# Fitting a nanobody to a DUF302 protein

How can a binder cover exposed hydrophobic side chains while accommodating the acids and bases beside them? That is the problem posed by a largely helical site on this bacterial DUF302 domain-containing protein. All structures and binding effects here come from computation, not measurement.

Target: MSVNCNYGFGCSVDFSFEGTIEKIEQLLDKRGFRVHTQLKLHDIVGDDADCSFGRYIILGACNPEFAQQLFKADPNIGLLMPCNIVVYELQSGGCRVMIKDPARIMDMISSPVAIEASINVKALLEEVIEELS

Starting nanobody: QVQLVETGGGLVQAGGSLRLSCAASGNVLYIDIAGWFRQAPGKQRELVAAILSSGTPNYADSVKGRFTISRDNTKGSVYLQMNSLKPEDTAVYYCAAIILDYGGRLRVYWGRGTQVTVSS

Co-folded model of the target and the binder:
């Protein structure tokens, strides 16, 4: 079931938290993306009685081909990388997966190389969500 | 569903001009970013020109000063005016756009492409 917000797109899935992460990594790897960073936000924030979701992880994924293109155009692009993917447990069961929309990066960077890379990255990440859902 | 259709390709002599058109149809609520890519035989597809949601155009160095991108949001159309064409401009030209559809999805769509051939 697809989900959107102003800065991201994604879906909800009926997999376990661990299974969802594993599946995302497989689909990303298929397209040349590797997860290089992760932040288990639930470990940092701790258990809060008012929390509306369970475990929450932020994954940072990169495709080296596109990363090389972007860094050549603007070495400060690292402020807008990696491609952040969030996975969190829903109270209703299953997980939500959301990906930061590369289109928002294009508005901040007026470079033909950055625009080209961002369009291609967005297309690949849309495929990940399509195959996941 | 959303569909992008390119027109205006063809055969032209070096130094000539062509105008490509790309029409978006179907469940199109809003066109965010639109552009033209090209792919010559044996080469990777490359961006030629893009027009951002702000209306700001961006051009590849190889076409800057010769090509002009524009859009008509009322018609849902994107145009590429190509002047002073060179044989190295020979390629299949693809329209691409990031489009918000009626289902609330903001996705990248590609056209089927139109051939541009520049003879010397």
């Amino acid at each position: 079931m697809s989900v959107n917000c102003n800065y991201g797109f994604g879906c909800s899935v009926d997999f376990s938290f661990e299974g969802t992460i594993e599946k995302i990594e497989q689909l990303l790897d298929k397209r040349g993306f590797r997860v290089h960073t992760q932040l288990k936000l639930h470990d940092i924030v701790g258990d809060d009685a008012d929390c509306s979701f369970g475990r929450y992880i932020i994954l940072g994924a990169c495709n080296p081909e596109f990363a090389q293109q972007l860094f050549k155009a603007d070495p400060n692009i690292g402020l807008l990388m990696p491609c952040n993917i969030v996975v969190y447990e829903l109270q209703s069961g299953g997980c939500r997966v959301m990906i930061k929309d590369p289109a928002r990066i294009m508005d901040m960077i007026s470079s033909p190389v950055a625009i080209e890379a961002s369009i291609n990255v967005k297309a690949l990440l849309e495929e990940v969500i399509e195959e996941l859902s | 569903q959303v569909q992008l259709v390119e027109t205006g390709g063809g055969l032209v002599q070096a130094g000539g001009s062509l105008r490509l058109s790309c029409a978006a149809s179907g469940n199109v609520l809003y066109i965010d970013i639109a552009g033209w890519f090209r792919q010559a035989p044996g080469k990777q597809r490359e961006l030629v020109a893009a027009i951002l949601s702000s209306g700001t155009p961006n051009y590849a160095d190889s076409v800057k000063g010769r090509f002009t991108i524009s859009r008509d949001n009322t018609k849902g159309s994107v145009y590429l005016q190509m002047n002073s064409l060179k044989p190295e401009d020979t390629a299949v030209y693809y329209c691409a756009a990031i489009i918000l559809d009626y289902g609330g999805r903001l996705r990248v769509y590609w056209g089927r492409g139109t051939q541009v051939t520049v003879s010397s």

Numbering runs sequentially along each chain, without an antibody scheme. Residues are the nanobody's unless marked as the target's. Each step modifies the baseline, the best design so far.

## Step 1: I33P + T56L

I33 in CDR1 rests against target M106, and T56 in CDR2 grazes target S110. What do proline and leucine do here?

Result: The pair is predicted to impair binding. No reliable pose emerges, so the cause is uncertain, though proline may distort CDR1.

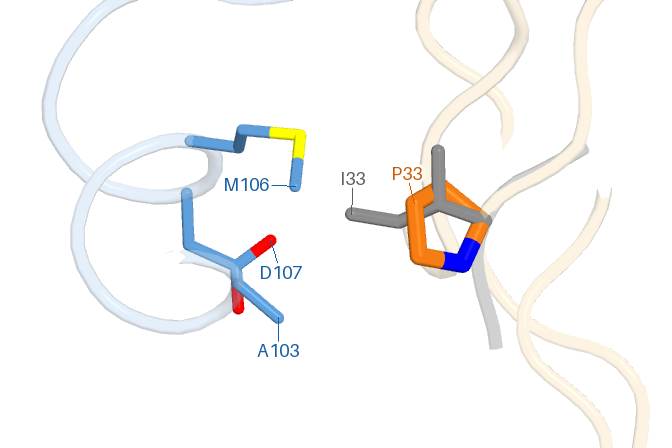
I33P (old side chain gray, new orange) near target A103, M106 and D107 (blue), with the variant overlaid on the earlier pose. Only one of the repeated predictions is pictured each time, with dashes for its possible hydrogen bonds; a bond that most other predictions lack is treated as absent in the text.

## Step 2: S53G + L106I

S53 in CDR2 hydrogen-bonds to target D107, and the backbone of L106 in CDR3 to target K122. How do glycine and isoleucine compare?

Result: They are predicted to impair binding, and the complex cannot be modelled confidently. Glycine may loosen CDR2, but neither substitution can be singled out.

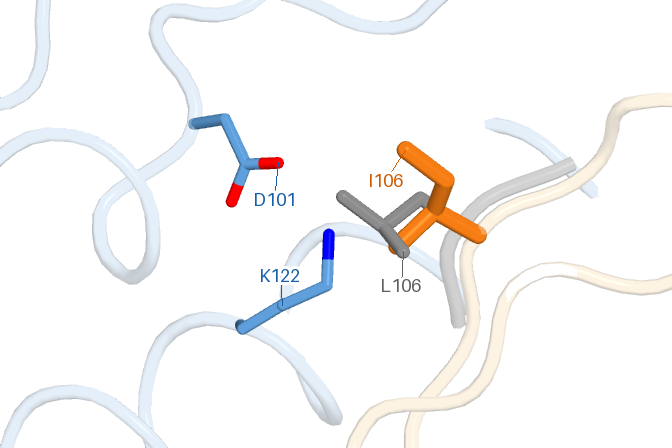
L106I beside target D101 and K122.

## Step 3: L52K + L106D

L52 in CDR2 lies against target I115, while L106 bonds to target K122 through its backbone. What happens when both become charged?

Result: Predicted binding improves, and both join the baseline. K52 hydrogen-bonds to the backbone of target M106. D106 keeps the backbone bond, and nearby target bases may offset its closeness to acidic target D101.

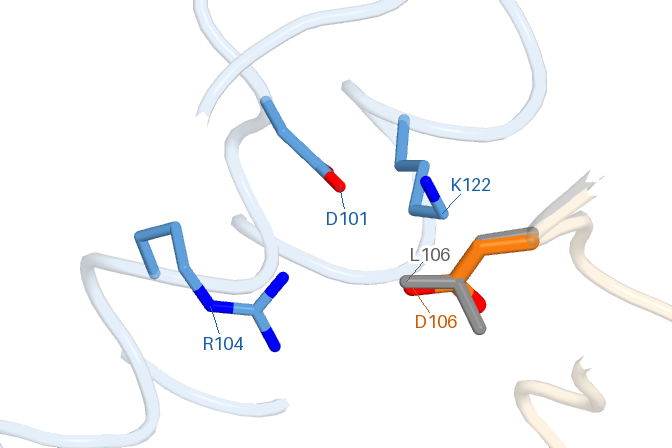
L106D among target D101, R104 and K122.

## Step 4: I33V + R105H + R107Y

I33 touches target M106 and I115. In CDR3, R105 skims target S2 and N4, while R107 contacts target E126 and forms a salt bridge with target E130. What follows from replacing all three?

Result: Predicted binding is essentially unchanged, so the baseline stays. V33 retains only target M106, and Y107 only target E126. H105 hydrogen-bonds to target N4, and D106 trades its backbone bond for a salt bridge with target K122. Gains and losses may cancel.

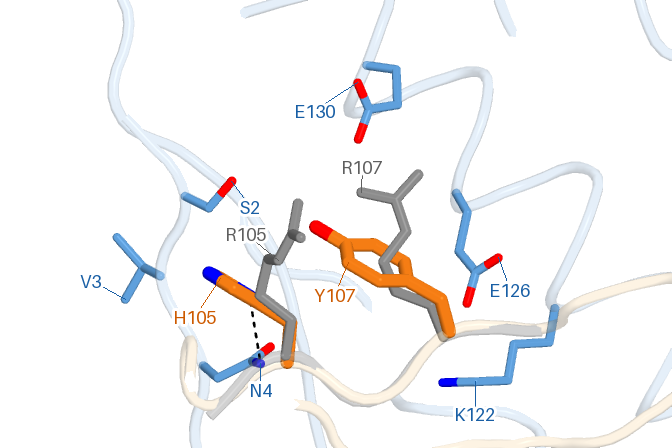
R107Y and R105H with target S2, V3, N4, K122, E126 and E130.

## Step 5: N58V + R107H

N58 in CDR2 touches target I115, and R107 pairs with target E130. How do valine and histidine fare?

Result: This combination is predicted to improve binding and becomes the baseline. V58 covers target P112 as well as I115, plausibly a better hydrophobic match. H107 stays against target E126 without the bridge to E130, while D106 gains one to target K122.

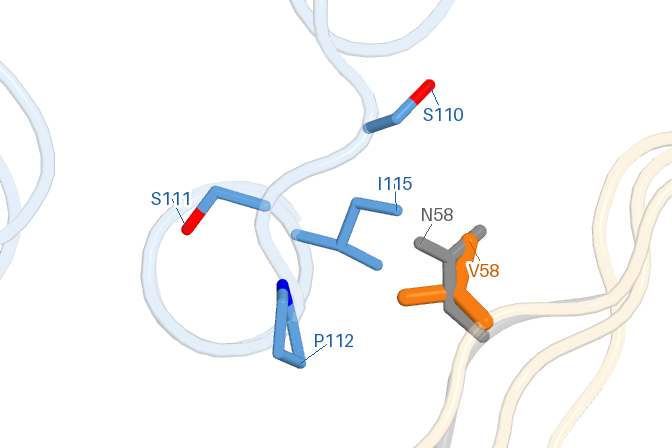
N58V near target S110, S111, P112 and I115.

## Step 6: I33M + G104A + D106E

I33 contacts target M106 and I115, G104 in CDR3 brushes target N4, and D106 pairs with target K122. What does lengthening all three do?

Result: It is predicted to impair binding severely. M33 loses target I115, A104 still hardly meets target N4, and E106 bridges to target R104 instead of K122. These shifts do not clearly explain so large a loss.

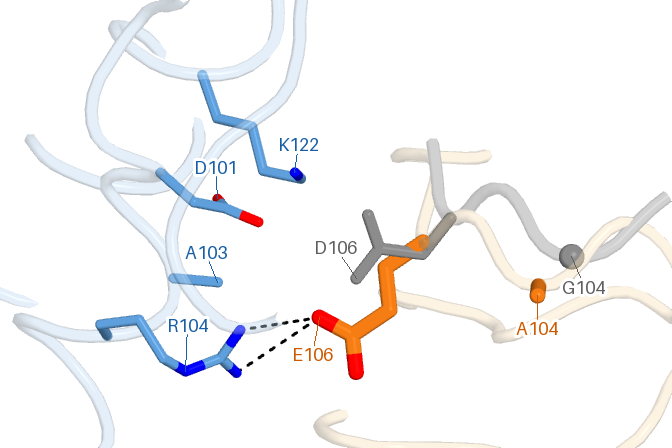
D106E and G104A, shown with target D101, A103, R104 and K122.

## Step 7: R105S + D106L

R105 hydrogen-bonds to target S2 and touches target N4. D106 pairs with target K122 but sits near acidic target D101 and E126. What if both charges go?

Result: The change is predicted to impair binding. S105 hydrogen-bonds to target N4, and L106 holds target K122 only by a backbone bond. Losing the salt bridge may cost more than relieving the repulsion gains.

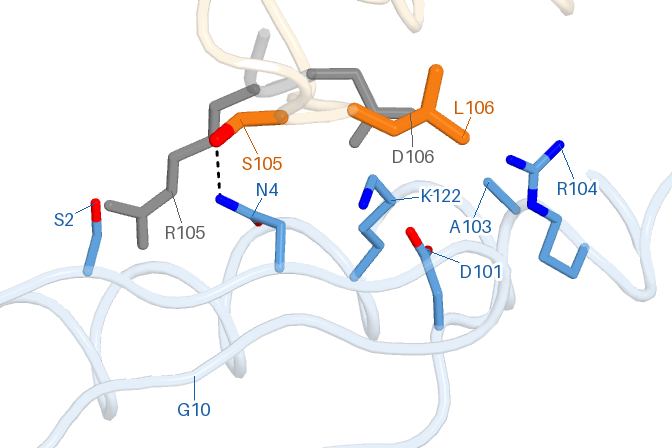
D106L and R105S with target S2, N4, G10, D101, A103, R104 and K122.

## Step 8: D32Y + I33V + H107R

D32 in CDR1 pairs with target R104 but lies near like-charged target D107. I33 touches target M106 and I115, and H107 touches target E126. How does this trio of substitutions perform?

Result: It is predicted to improve binding, and all three are kept. Y32 lies against target M106 and hydrogen-bonds to target D107, replacing a likely repulsion. V33 keeps target M106, and R107 regains target E130. Their individual contributions are unresolved.

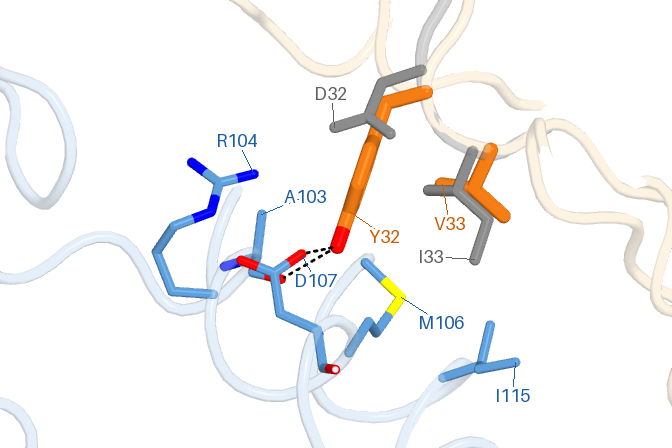
D32Y and I33V near target A103, R104, M106, D107 and I115.

## Step 9: D106N

D106 now forms salt bridges with target R104 and K122, still close to target D101. How does a neutral amide of similar size compare?

Result: Asparagine is predicted to impair binding. It hydrogen-bonds to target D101 and K122, but both salt bridges disappear, as do two hydrogen bonds from K52. The negative charge appears to be worth its awkward neighbour.

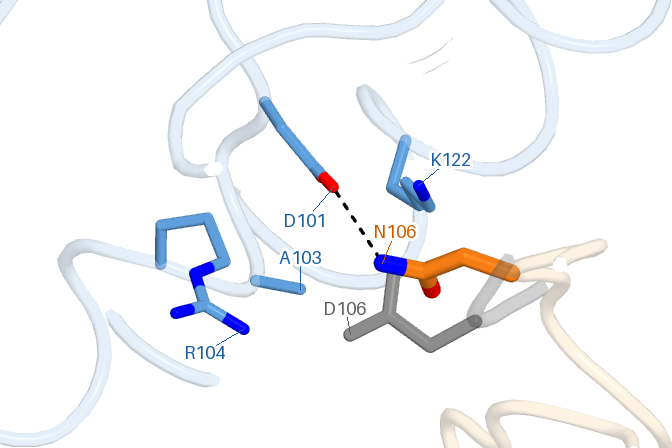
D106N among target D101, A103, R104 and K122.

## Step 10: R105S

R105 rests on target N4 and F9. What does serine do on its own?

Result: Predicted binding holds about level, and the baseline keeps arginine. S105 only brushes target N4, suggesting these contacts matter little. Although the baseline has since changed, this points to D106L as the likelier cause in step 7.

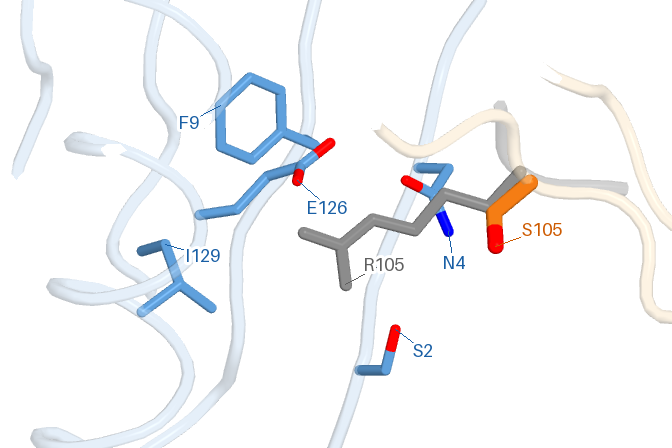
R105S with target S2, N4, F9, E126 and I129.

## Step 11: K52T + Y59S + I98N

K52 hydrogen-bonds to target S110 and the backbone of target M106. Y59 in CDR2 grazes target P112, and I98 in CDR3 leans on target K122. What do three small polar residues achieve?

Result: Together they are predicted to impair binding. T52 touches target D107 but loses both hydrogen bonds, perhaps for lack of reach. S59 remains peripheral. N98 touches target A103 and bonds to target K122, while V108 loses packing with target A123 and E126.

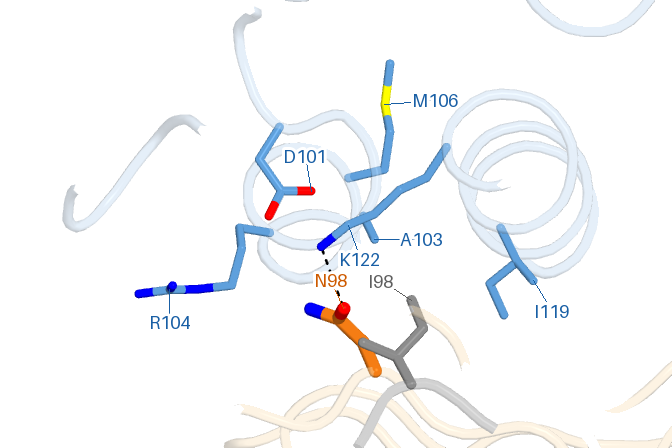
I98N near target D101, A103, R104, M106, I119 and K122.

## Step 12: Y32S + I98F

Y32 engages target M106 and D107, and I98 contacts target K122. What if one ring is removed and another added?

Result: The swap is predicted to impair binding sharply, leaving no dependable pose. Serine may leave a gap, or phenylalanine may crowd the interface.

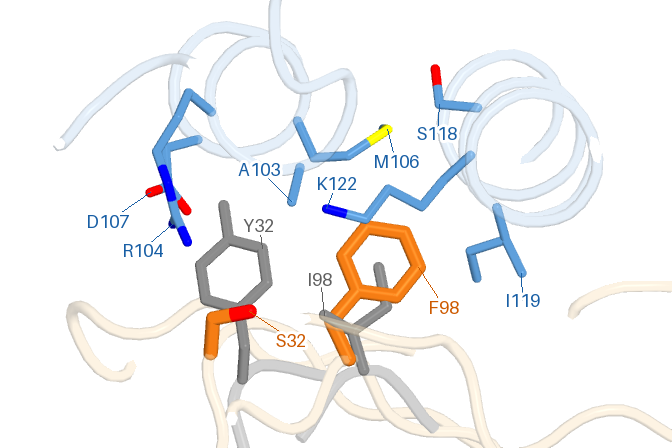
I98F and Y32S with target A103, R104, M106, D107, S118, I119 and K122.

## Step 13: S53P

In this baseline, S53 makes no consistent contact with the target. What does proline do in its place?

Result: Proline is predicted to improve binding and is carried forward. It nestles against target M106 and D107, while K52 moves its hydrogen bonding to the backbone of target I109. The ring probably adds packing and steadies CDR2, consistent with glycine's poorer showing in step 2.

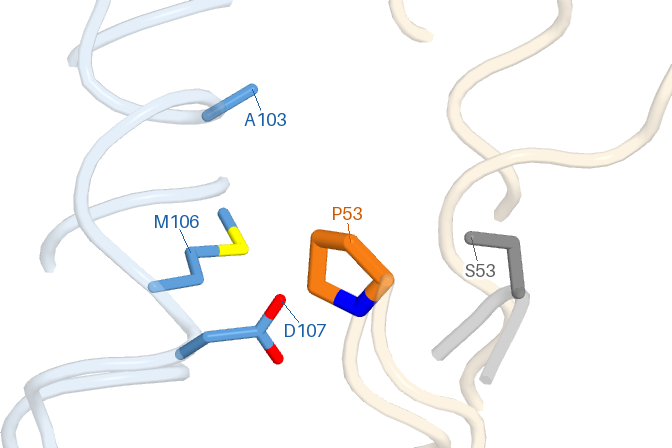
S53P near target A103, M106 and D107, with the earlier binder overlaid on the new pose.

## Step 14: A50V

A50 in CDR2 only just reaches target I115. What is the effect of a larger hydrophobic residue?

Result: Valine is predicted to impair binding. It contacts target I115, but framework residue L47 loses that same contact, suggesting that the extra bulk displaces existing packing.

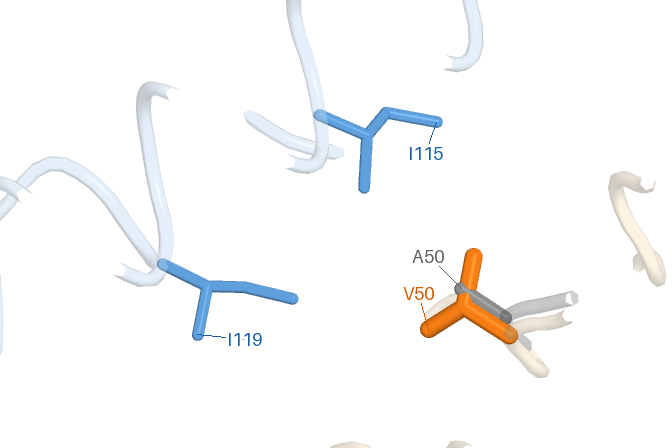
A50V beside target I115 and I119.

## Step 15: K52L

K52 lies along target D107 and I115 and hydrogen-bonds to the backbone of target I109. How does the original leucine compare?

Result: The reversion is predicted to impair binding greatly. L52 retains only target I115, and P53 loses target M106. Lysine seems to supply both a hydrocarbon stem for packing and a tip that donates hydrogen bonds.

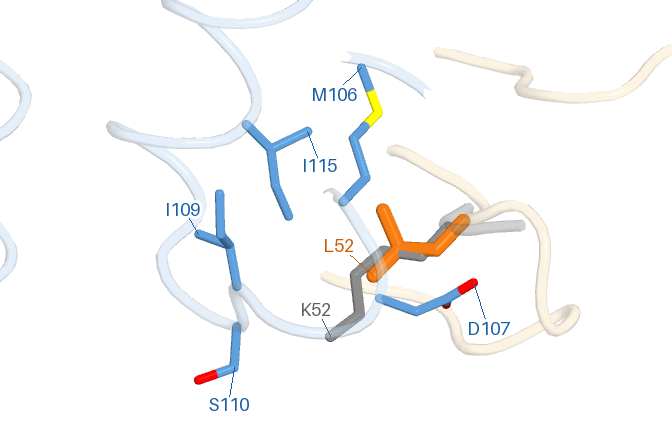
K52L with target M106, D107, I109, S110 and I115.

## What this target wants

The best design, from step 13, carries D32Y + I33V + L52K + S53P + N58V + L106D. It is predicted to bind far better than the starting nanobody, with moderate confidence in the modelled interface.

Final nanobody: QVQLVETGGGLVQAGGSLRLSCAASGNVLYIYVAGWFRQAPGKQRELVAAIKPSGTPVYADSVKGRFTISRDNTKGSVYLQMNSLKPEDTAVYYCAAIILDYGGRDRVYWGRGTQVTVSS

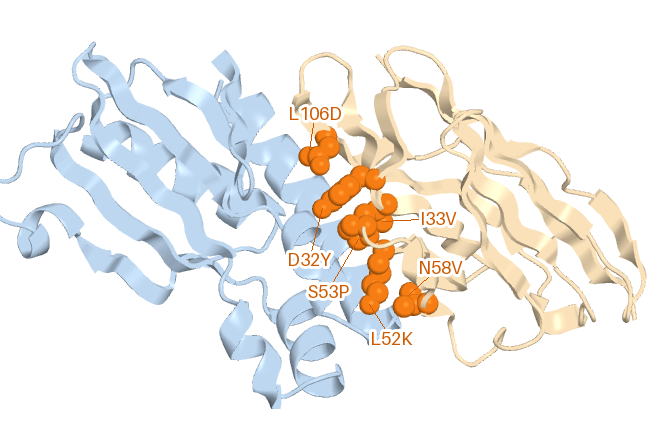
The final complex, with the target pale blue, the nanobody pale orange and side chains that differ from the start as orange spheres.

The predictions favor lysine at 52, reaching the target's backbone, proline at 53 against target M106 and D107, and aspartate at 106 between target R104 and K122. Single substitutions support each choice.

Less directly, they favor Y32 against target A103 and R104, V33 on target M106, and V58 on target P112 and I115. Framework F37 and L47 cover the stretch from target P112 to I119, while I98 and V108 meet target K122. Position 105 tolerates serine, and the bridge from R107 to target E130 appears dispensable.

The predictions argue against leucine at 52, a neutral residue at 106 and extra bulk at 50. Proline or methionine at 33, glycine at 53, serine at 32, phenylalanine at 98 and glutamate at 106 also merit caution, though each appears only alongside other substitutions.